# Editing a nanobody against a YwbE family protein

Target, a YwbE family protein: MTITERREVRYGALVSVVTKADQGTGSLTEGIVQDILTRSYSHPRGIKVRLRDGRVGRVEKILNQNHYT

Starting nanobody, numbered sequentially along the chain: QVQLVESGGGLVQAGGSLRLSCAASGFTVSDYSVAWFRRAPGKEREFVAAIGRLGGYAYYTDSVKGRFTISRDHAKNTVSLQMNSLRPEDTAVYYCARGPRTTVSYNSGKYDYWGQGTRVTVSA

Computed backbone of the complex, before any changes:
Amino acid sequence: MTITERREVRYGALVSVVTKADQGTGSLTEGIVQDILTRSYSHPRGIKVRLRDGRVGRVEKILNQNHYT
Amino acid sequence: QVQLVESGGGLVQAGGSLRLSCAASGFTVSDYSVAWFRRAPGKEREFVAAIGRLGGYAYYTDSVKGRFTISRDHAKNTVSLQMNSLRPEDTAVYYCARGPRTTVSYNSGKYDYWGQGTRVTVSA
């Protein structure tokens, strides 16, 4: 479920993320990837991104890889 | 005033289908996350399905994946739940709820407006 490989996440993709504040709450934040913060090929807890609205979280789902704004 | 009104419930035999509809007024369904929850007799409300504002991605609880489809119709300002291959354990009152603009939640406490519910009974 969680996206653990950096290559699966693209700049401009529409994603749902788990923010730190929402861990364990059952809530997912939807947004568009601005920055990919995880530098390694993979991360066991998920790829950390910054969304265009400034929120940060680990990618749970990729909703659309080719989102054009 | 924000309102949500569910319809389409009824009695159906196992293996059958029903389509639930949630008519919204006072807000545009495409601007918010919208979810279906259900409450079986003697149980707490449980998450069934949701559709998020961005991209229209559909979220489902595991027990309904492949059988239920959530969708929205912007022109009618409705959210629908197509329920196929119904089982007796799907028997419940089904509720439509409005959530936040950018968040989809499995937690009923994150939803601020609720419909009255529509009763679905699936006989063996």

None of these binders was made or tested, so all structures and outcomes are predictions.

## Mutant 1

The binder takes phenylalanine in place of both Val29, which has no steady target contact, and Tyr106, which rests on target Gly26 and shares a backbone hydrogen bond with it. Is binding gained or reduced?

It is predicted to be greatly reduced. No reliable bound structure emerges, so contacts cannot show which edit is responsible. The starting design remains the running best.

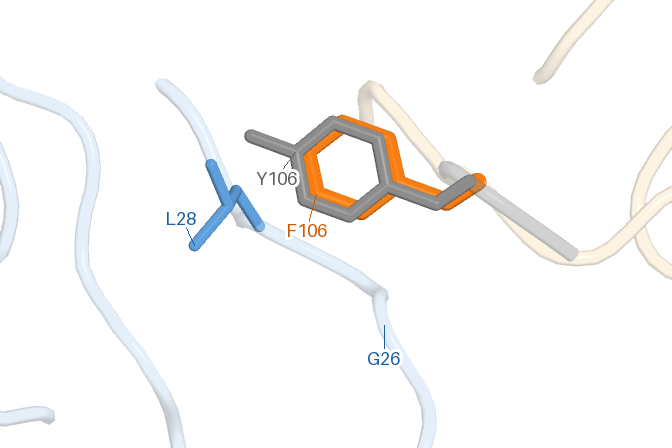
Phenylalanine in place of Tyr106 near target Gly26 and Leu28, with the old side chain gray, the new one orange and target residues blue. Here and below, any dashes link polar atoms that lie close in one sampled model; the text goes by what most predictions agree on, which may be fewer bonds.

## Mutant 2

In the binder's CDR2 loop, Gly52 grazes target Glu30, Leu54 lies against target Leu14 and Glu30, and Tyr57 against target Lys61 and Leu63. With proline in place of Gly52, tyrosine in place of Leu54 and tryptophan in place of Tyr57, how does the binder compare with the running best?

It is predicted to bind far worse, and its placement becomes uncertain. Proline may distort the loop, or the larger rings may not fit.

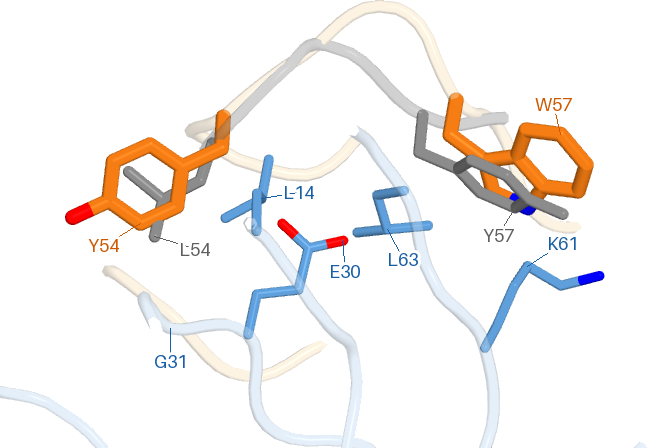
Tyrosine in place of Leu54 and tryptophan in place of Tyr57, near target Leu14, Glu30, Lys61 and Leu63.

## Mutant 3

Binder Tyr59 touches target Leu28 and Lys61 and hydrogen-bonds to target Glu30, while Thr103 and Tyr106 meet target Ser27 and Gly26. Does putting leucine in place of Tyr59, tryptophan in place of Thr103 and serine in place of Tyr106 strengthen binding?

No, predicted binding gets much weaker, with no dependable complex. Leucine cannot supply tyrosine's hydrogen bond, though any of the edits could contribute.

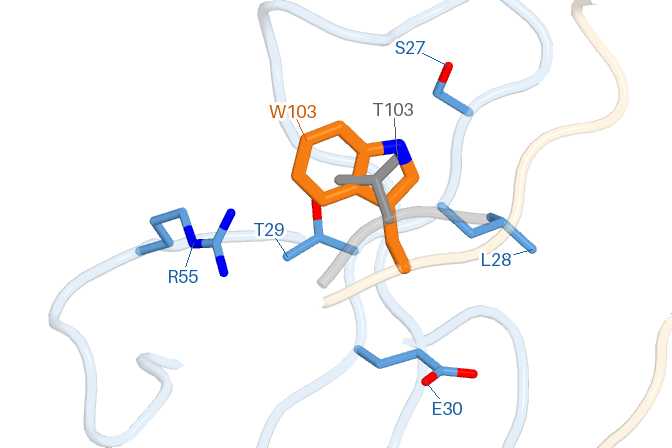
Tryptophan in place of Thr103, overlaid on the earlier design's pose, near target Ser27, Thr29 and Arg55.

## Mutant 4

Ser105, in the binder's CDR3 loop, hydrogen-bonds to target Ser27 and the backbone of target Gly26. Can you tell whether tyrosine in place of Ser105 damages the interface?

Yes, binding is expected to suffer badly, and the binder finds no clear position. A bulky ring probably cannot fit where serine's small side chain makes its bonds.

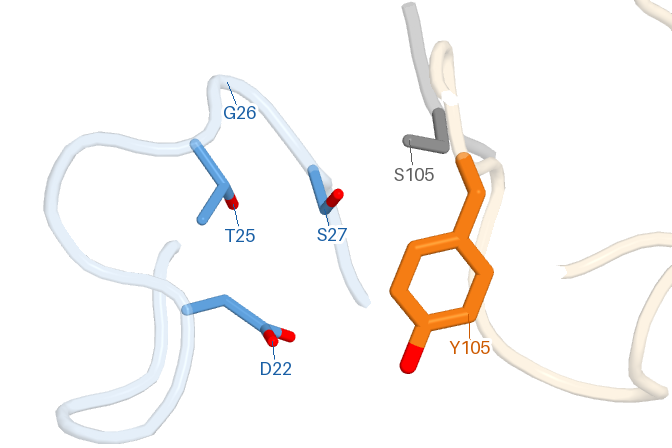
Tyrosine in place of Ser105, near target Asp22, Thr25, Gly26 and Ser27.

## Mutant 5

This mutant has alanine in place of Leu54, asparagine in place of Tyr57 and arginine in place of Lys110. The old CDR2 side chains cover target Leu14, Glu30, Lys61 and Leu63, and Lys110 just reaches target Ser27. Would one anticipate weaker binding than with the running best?

Yes, far weaker binding is predicted. There is no trustworthy structure to inspect, but the smaller CDR2 side chains may give up useful packing.

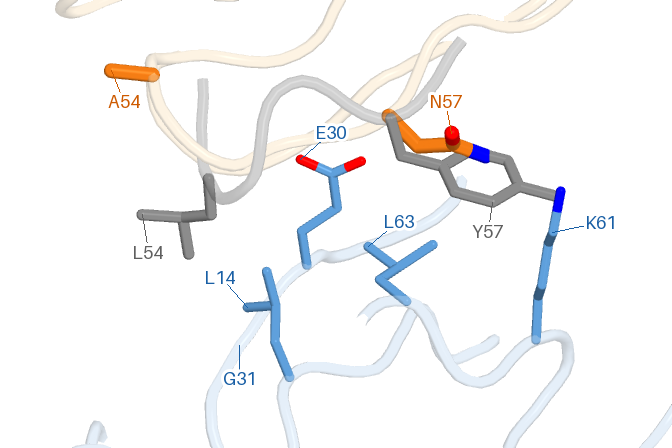
Asparagine in place of Tyr57 and alanine in place of Leu54, near target Leu14, Glu30, Lys61 and Leu63.

## Mutant 6

Binder Ala58 makes no lasting target contact, and Lys110 only brushes target Ser27. Is binding gained or reduced with proline in place of Ala58 and arginine in place of Lys110?

A gain is predicted, and both edits carry forward. Arg110 forms a salt bridge with target Asp22 and a hydrogen bond to target Ser27, plausibly because its broad charged tip can reach both. Pro58 has no steady contact but may stiffen CDR2, so neither edit can claim the gain alone.

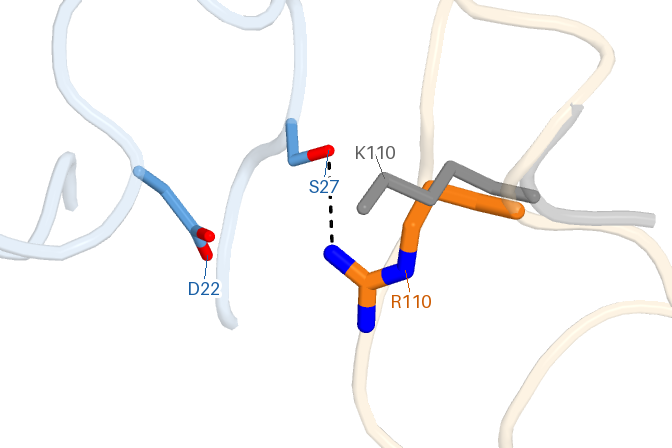
Arginine in place of Lys110, near target Asp22 and Ser27.

## Mutant 7

Binder Tyr59 bonds to target Glu30, Thr103 leans on target Ser27, and Arg110 engages target Asp22 and Ser27. With asparagine in place of Tyr59, valine in place of Thr103 and tyrosine in place of Arg110, how does binding compare with the running best?

It is computed to be far worse, with no settled binding arrangement. Losing the ring at 59 and the charge at 110 are both plausible causes.

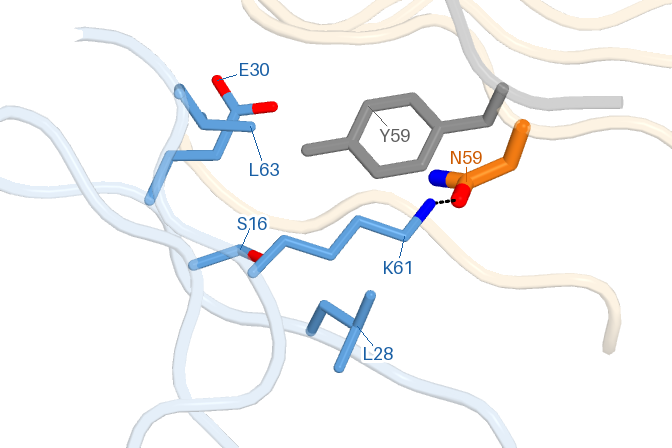
Asparagine in place of Tyr59, near target Leu28, Glu30 and Lys61.

## Mutant 8

Binder Arg53 makes only glancing contact with target Glu30. Does alanine in place of Arg53 strengthen binding?

Yes, it strengthens predicted binding and joins the running best. Ala53 likewise skims target Glu30, and binder Leu54 loses its backbone hydrogen bond to that residue, so the contacts do not explain the gain. Perhaps the long arginine is awkward to accommodate.

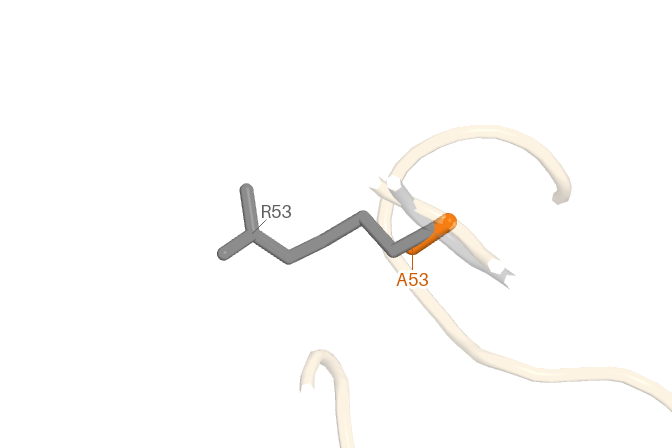
Alanine in place of Arg53, with no target residue close enough to draw.

## Mutant 9

Binder Leu54 sits against target Leu14 and Glu30, Tyr57 sits against target Lys61 and Leu63, and Asp112 has no stable contact. Can you tell whether proline in place of Leu54, glutamate in place of Tyr57 and proline in place of Asp112 damage the interface?

Yes, modelled binding suffers, and the mutant is dropped. Yet Glu57 forms a salt bridge with target Lys61 and pairs backbones with target Leu63. The binder's backbone also bonds to target Glu30 at Ala53 and to target Asn64 at Gly55. Ala53 settles on target Leu14, which Pro54 hardly reaches. One or both prolines may cost more than these contacts return.

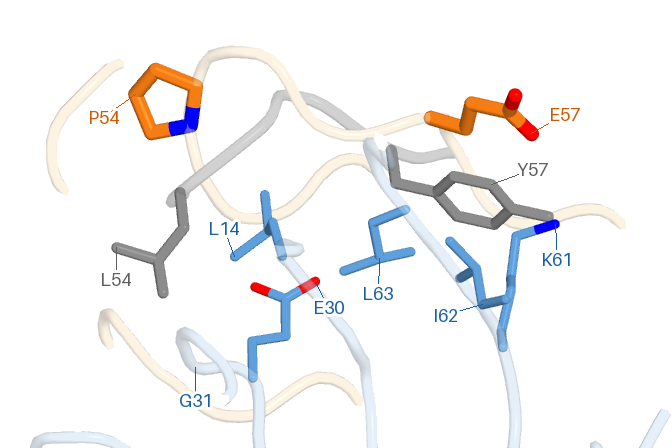
Glutamate in place of Tyr57 and proline in place of Leu54, near target Leu14, Glu30, Lys61 and Leu63.

## Mutant 10

The only edit is proline in place of Leu54, which contacts target Leu14 and Glu30. Would one anticipate this mutant binding less well than the running best?

Yes, weaker binding is predicted. Pro54 touches the same target residues, so contacts offer little explanation. Its rigid ring may suit this version of the loop poorly.

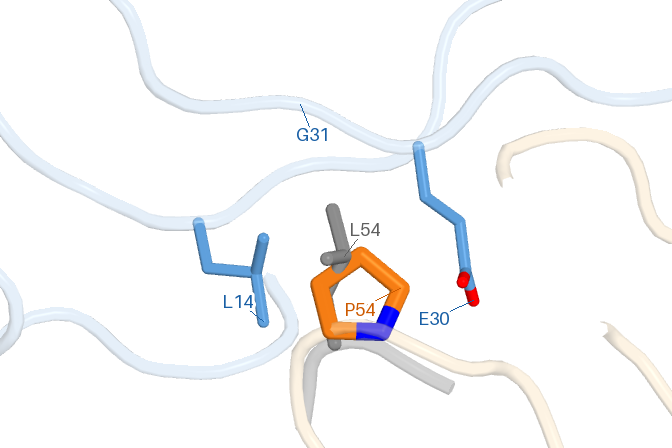
Proline in place of Leu54, near target Leu14, Glu30 and Gly31.

## Mutant 11

Binder Thr102 pairs backbones with target Glu30 and hydrogen-bonds to target Arg55, while Tyr106 pairs backbones with target Gly26. Is binding gained or reduced with asparagine in place of both Thr102 and Tyr106?

Reduced, according to the prediction. The backbone pairing survives and Asn106 nestles against target Gly26, but the bond to target Arg55 disappears. That loss may be the cause, though neither edit is tried alone.

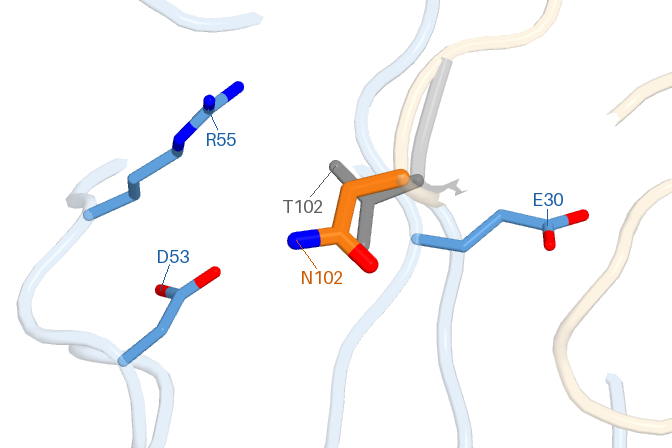
Asparagine in place of Thr102, near target Glu30, Asp53 and Arg55.

## Mutant 12

Binder Leu54 still touches target Leu14 and Glu30, and Tyr57 target Lys61 and Leu63, while Pro100 has no consistent contact. With proline in place of Leu54, glutamate in place of Tyr57 and glycine in place of Pro100, how does the binder compare with the running best?

It is predicted to bind better, and all three edits are kept. The CDR2 contacts gained in mutant 9 return, including Glu57's salt bridge to target Lys61, although binder Arg110 loses its bond to target Ser27. The two mutants differ only at 100 and 112, suggesting that Gly100 helps, Pro112 hurts, or both, perhaps through the shape of CDR3.

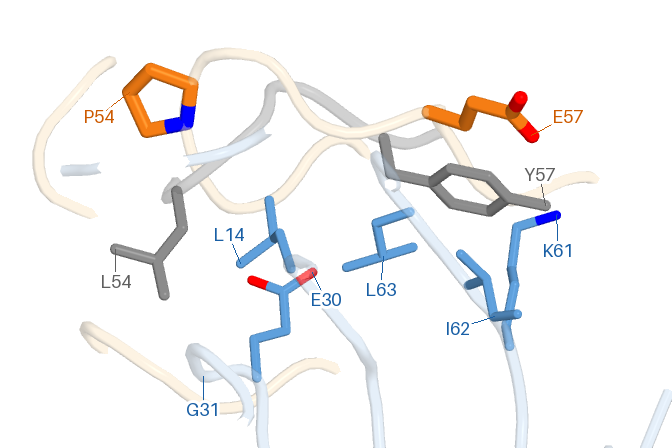
Glutamate in place of Tyr57 and proline in place of Leu54, near target Leu14, Glu30, Lys61 and Leu63.

## Mutant 13

Binder Ala53 rests on target Leu14, both it and Tyr59 bond to target Glu30, and Ser105 bonds to target Gly26 and Ser27. Does putting asparagine in place of Ala53, tryptophan in place of Tyr59 and histidine in place of Ser105 strengthen binding?

No, computed binding falls sharply, leaving no convincing complex. Each edit enlarges a side chain at the interface, so crowding is a reasonable guess.

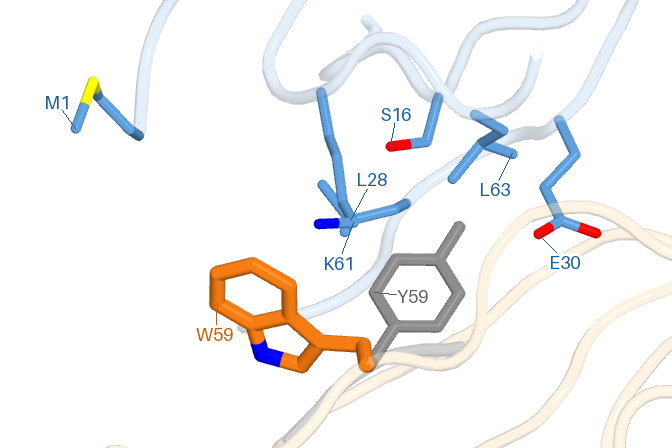
Tryptophan in place of Tyr59, overlaid on the earlier design's pose, near target Ser16, Leu28, Glu30 and Lys61.

## Mutant 14

Binder Glu57 has a salt bridge to target Lys61, and both packing and a backbone bond with target Leu63. Can you tell whether threonine in place of Glu57 damages the interface?

Yes, binding is expected to suffer greatly. Thr57 retains only the packing. Short, neutral threonine cannot pair with lysine's charge, and losing that anchor may also release the backbone bond.

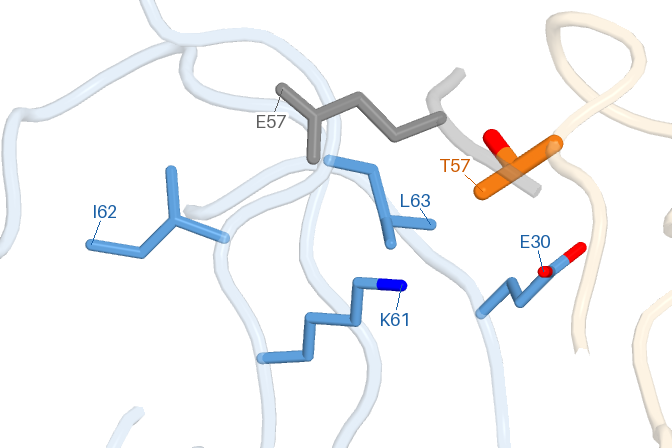
Threonine in place of Glu57, near target Lys61, Ile62 and Leu63.

## Mutant 15

Binder Tyr59 lies among target Ser16, Leu28, Glu30, Lys61 and Leu63, and Arg110 now rests on target Thr25. Would one anticipate poorer binding with tryptophan in place of Tyr59 and lysine in place of Arg110?

Yes, much poorer binding is predicted, and the binder cannot be placed reliably. Mutant 13 shares the tryptophan, which hints that its larger ring fits badly, although neither mutant isolates it.

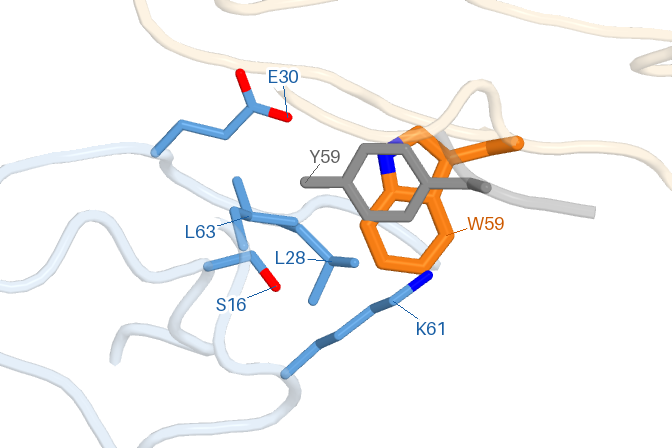
Tryptophan in place of Tyr59, near target Ser16, Leu28, Glu30, Lys61 and Leu63.

## Mutant 16

In that same site, binder Tyr59 hydrogen-bonds to target Glu30. Is binding gained or reduced with phenylalanine in place of Tyr59?

Predicted binding is greatly reduced. The ring still meets target Ser16, Leu28, Lys61 and Leu63, but no longer bonds to or lies against target Glu30. Since only a hydroxyl is removed, its hydrogen bond appears central to the interface.

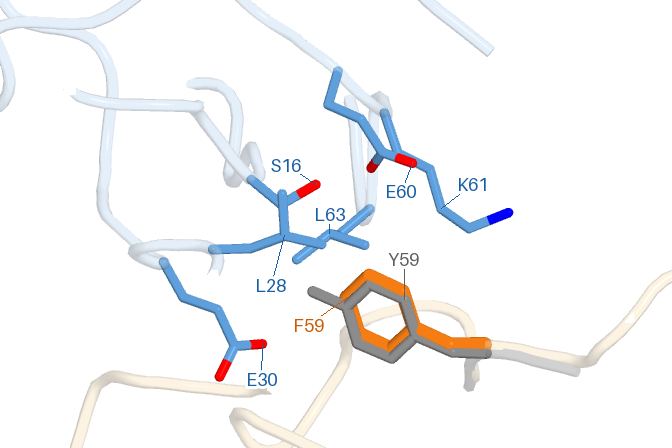
Phenylalanine in place of Tyr59, near target Ser16, Leu28, Glu30, Lys61 and Leu63.

## What this target wants from a binder

The best design is mutant 12, predicted to bind far better than the start. It carries Ala53, Pro54, Glu57, Pro58, Gly100 and Arg110.

Its sequence: QVQLVESGGGLVQAGGSLRLSCAASGFTVSDYSVAWFRRAPGKEREFVAAIGAPGGEPYYTDSVKGRFTISRDHAKNTVSLQMNSLRPEDTAVYYCARGGRTTVSYNSGRYDYWGQGTRVTVSA

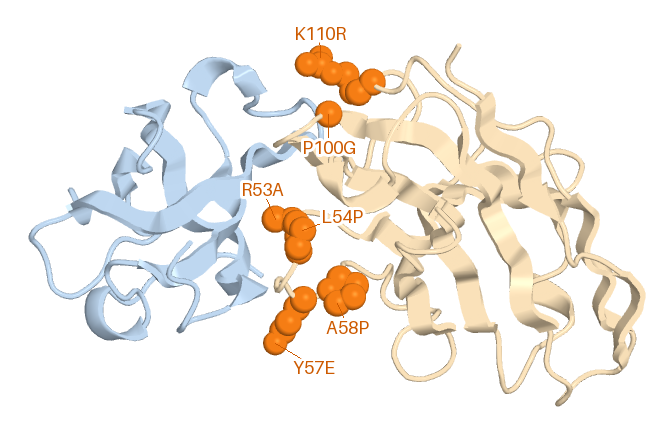
The final complex, with the target pale blue, the binder pale orange and side chains that differ from the start as orange spheres.

In the binder's CDR2, the predictions favor tyrosine at 59, with its hydroxyl on target Glu30, and glutamate at 57, facing target Lys61. They also prefer small alanine to arginine at 53.

In CDR3, the backbone at 102, 104 and 106 pairs with target Glu30, Leu28 and Gly26. The predictions favor small hydroxyl side chains alongside: serine at 105 and, less certainly, threonine at 102 for target Arg55. Pro58, Gly100 and Arg110 improve the design only as parts of combined edits, as does Pro54, which lowers predicted binding when tried alone.

The predictions argue against bulk at 105, a short neutral residue at 57 and any tested replacement of Tyr59. They also suggest care with loop residues that make no steady contact, since the same CDR2 edits can accompany a gain or a loss depending on what changes in CDR3.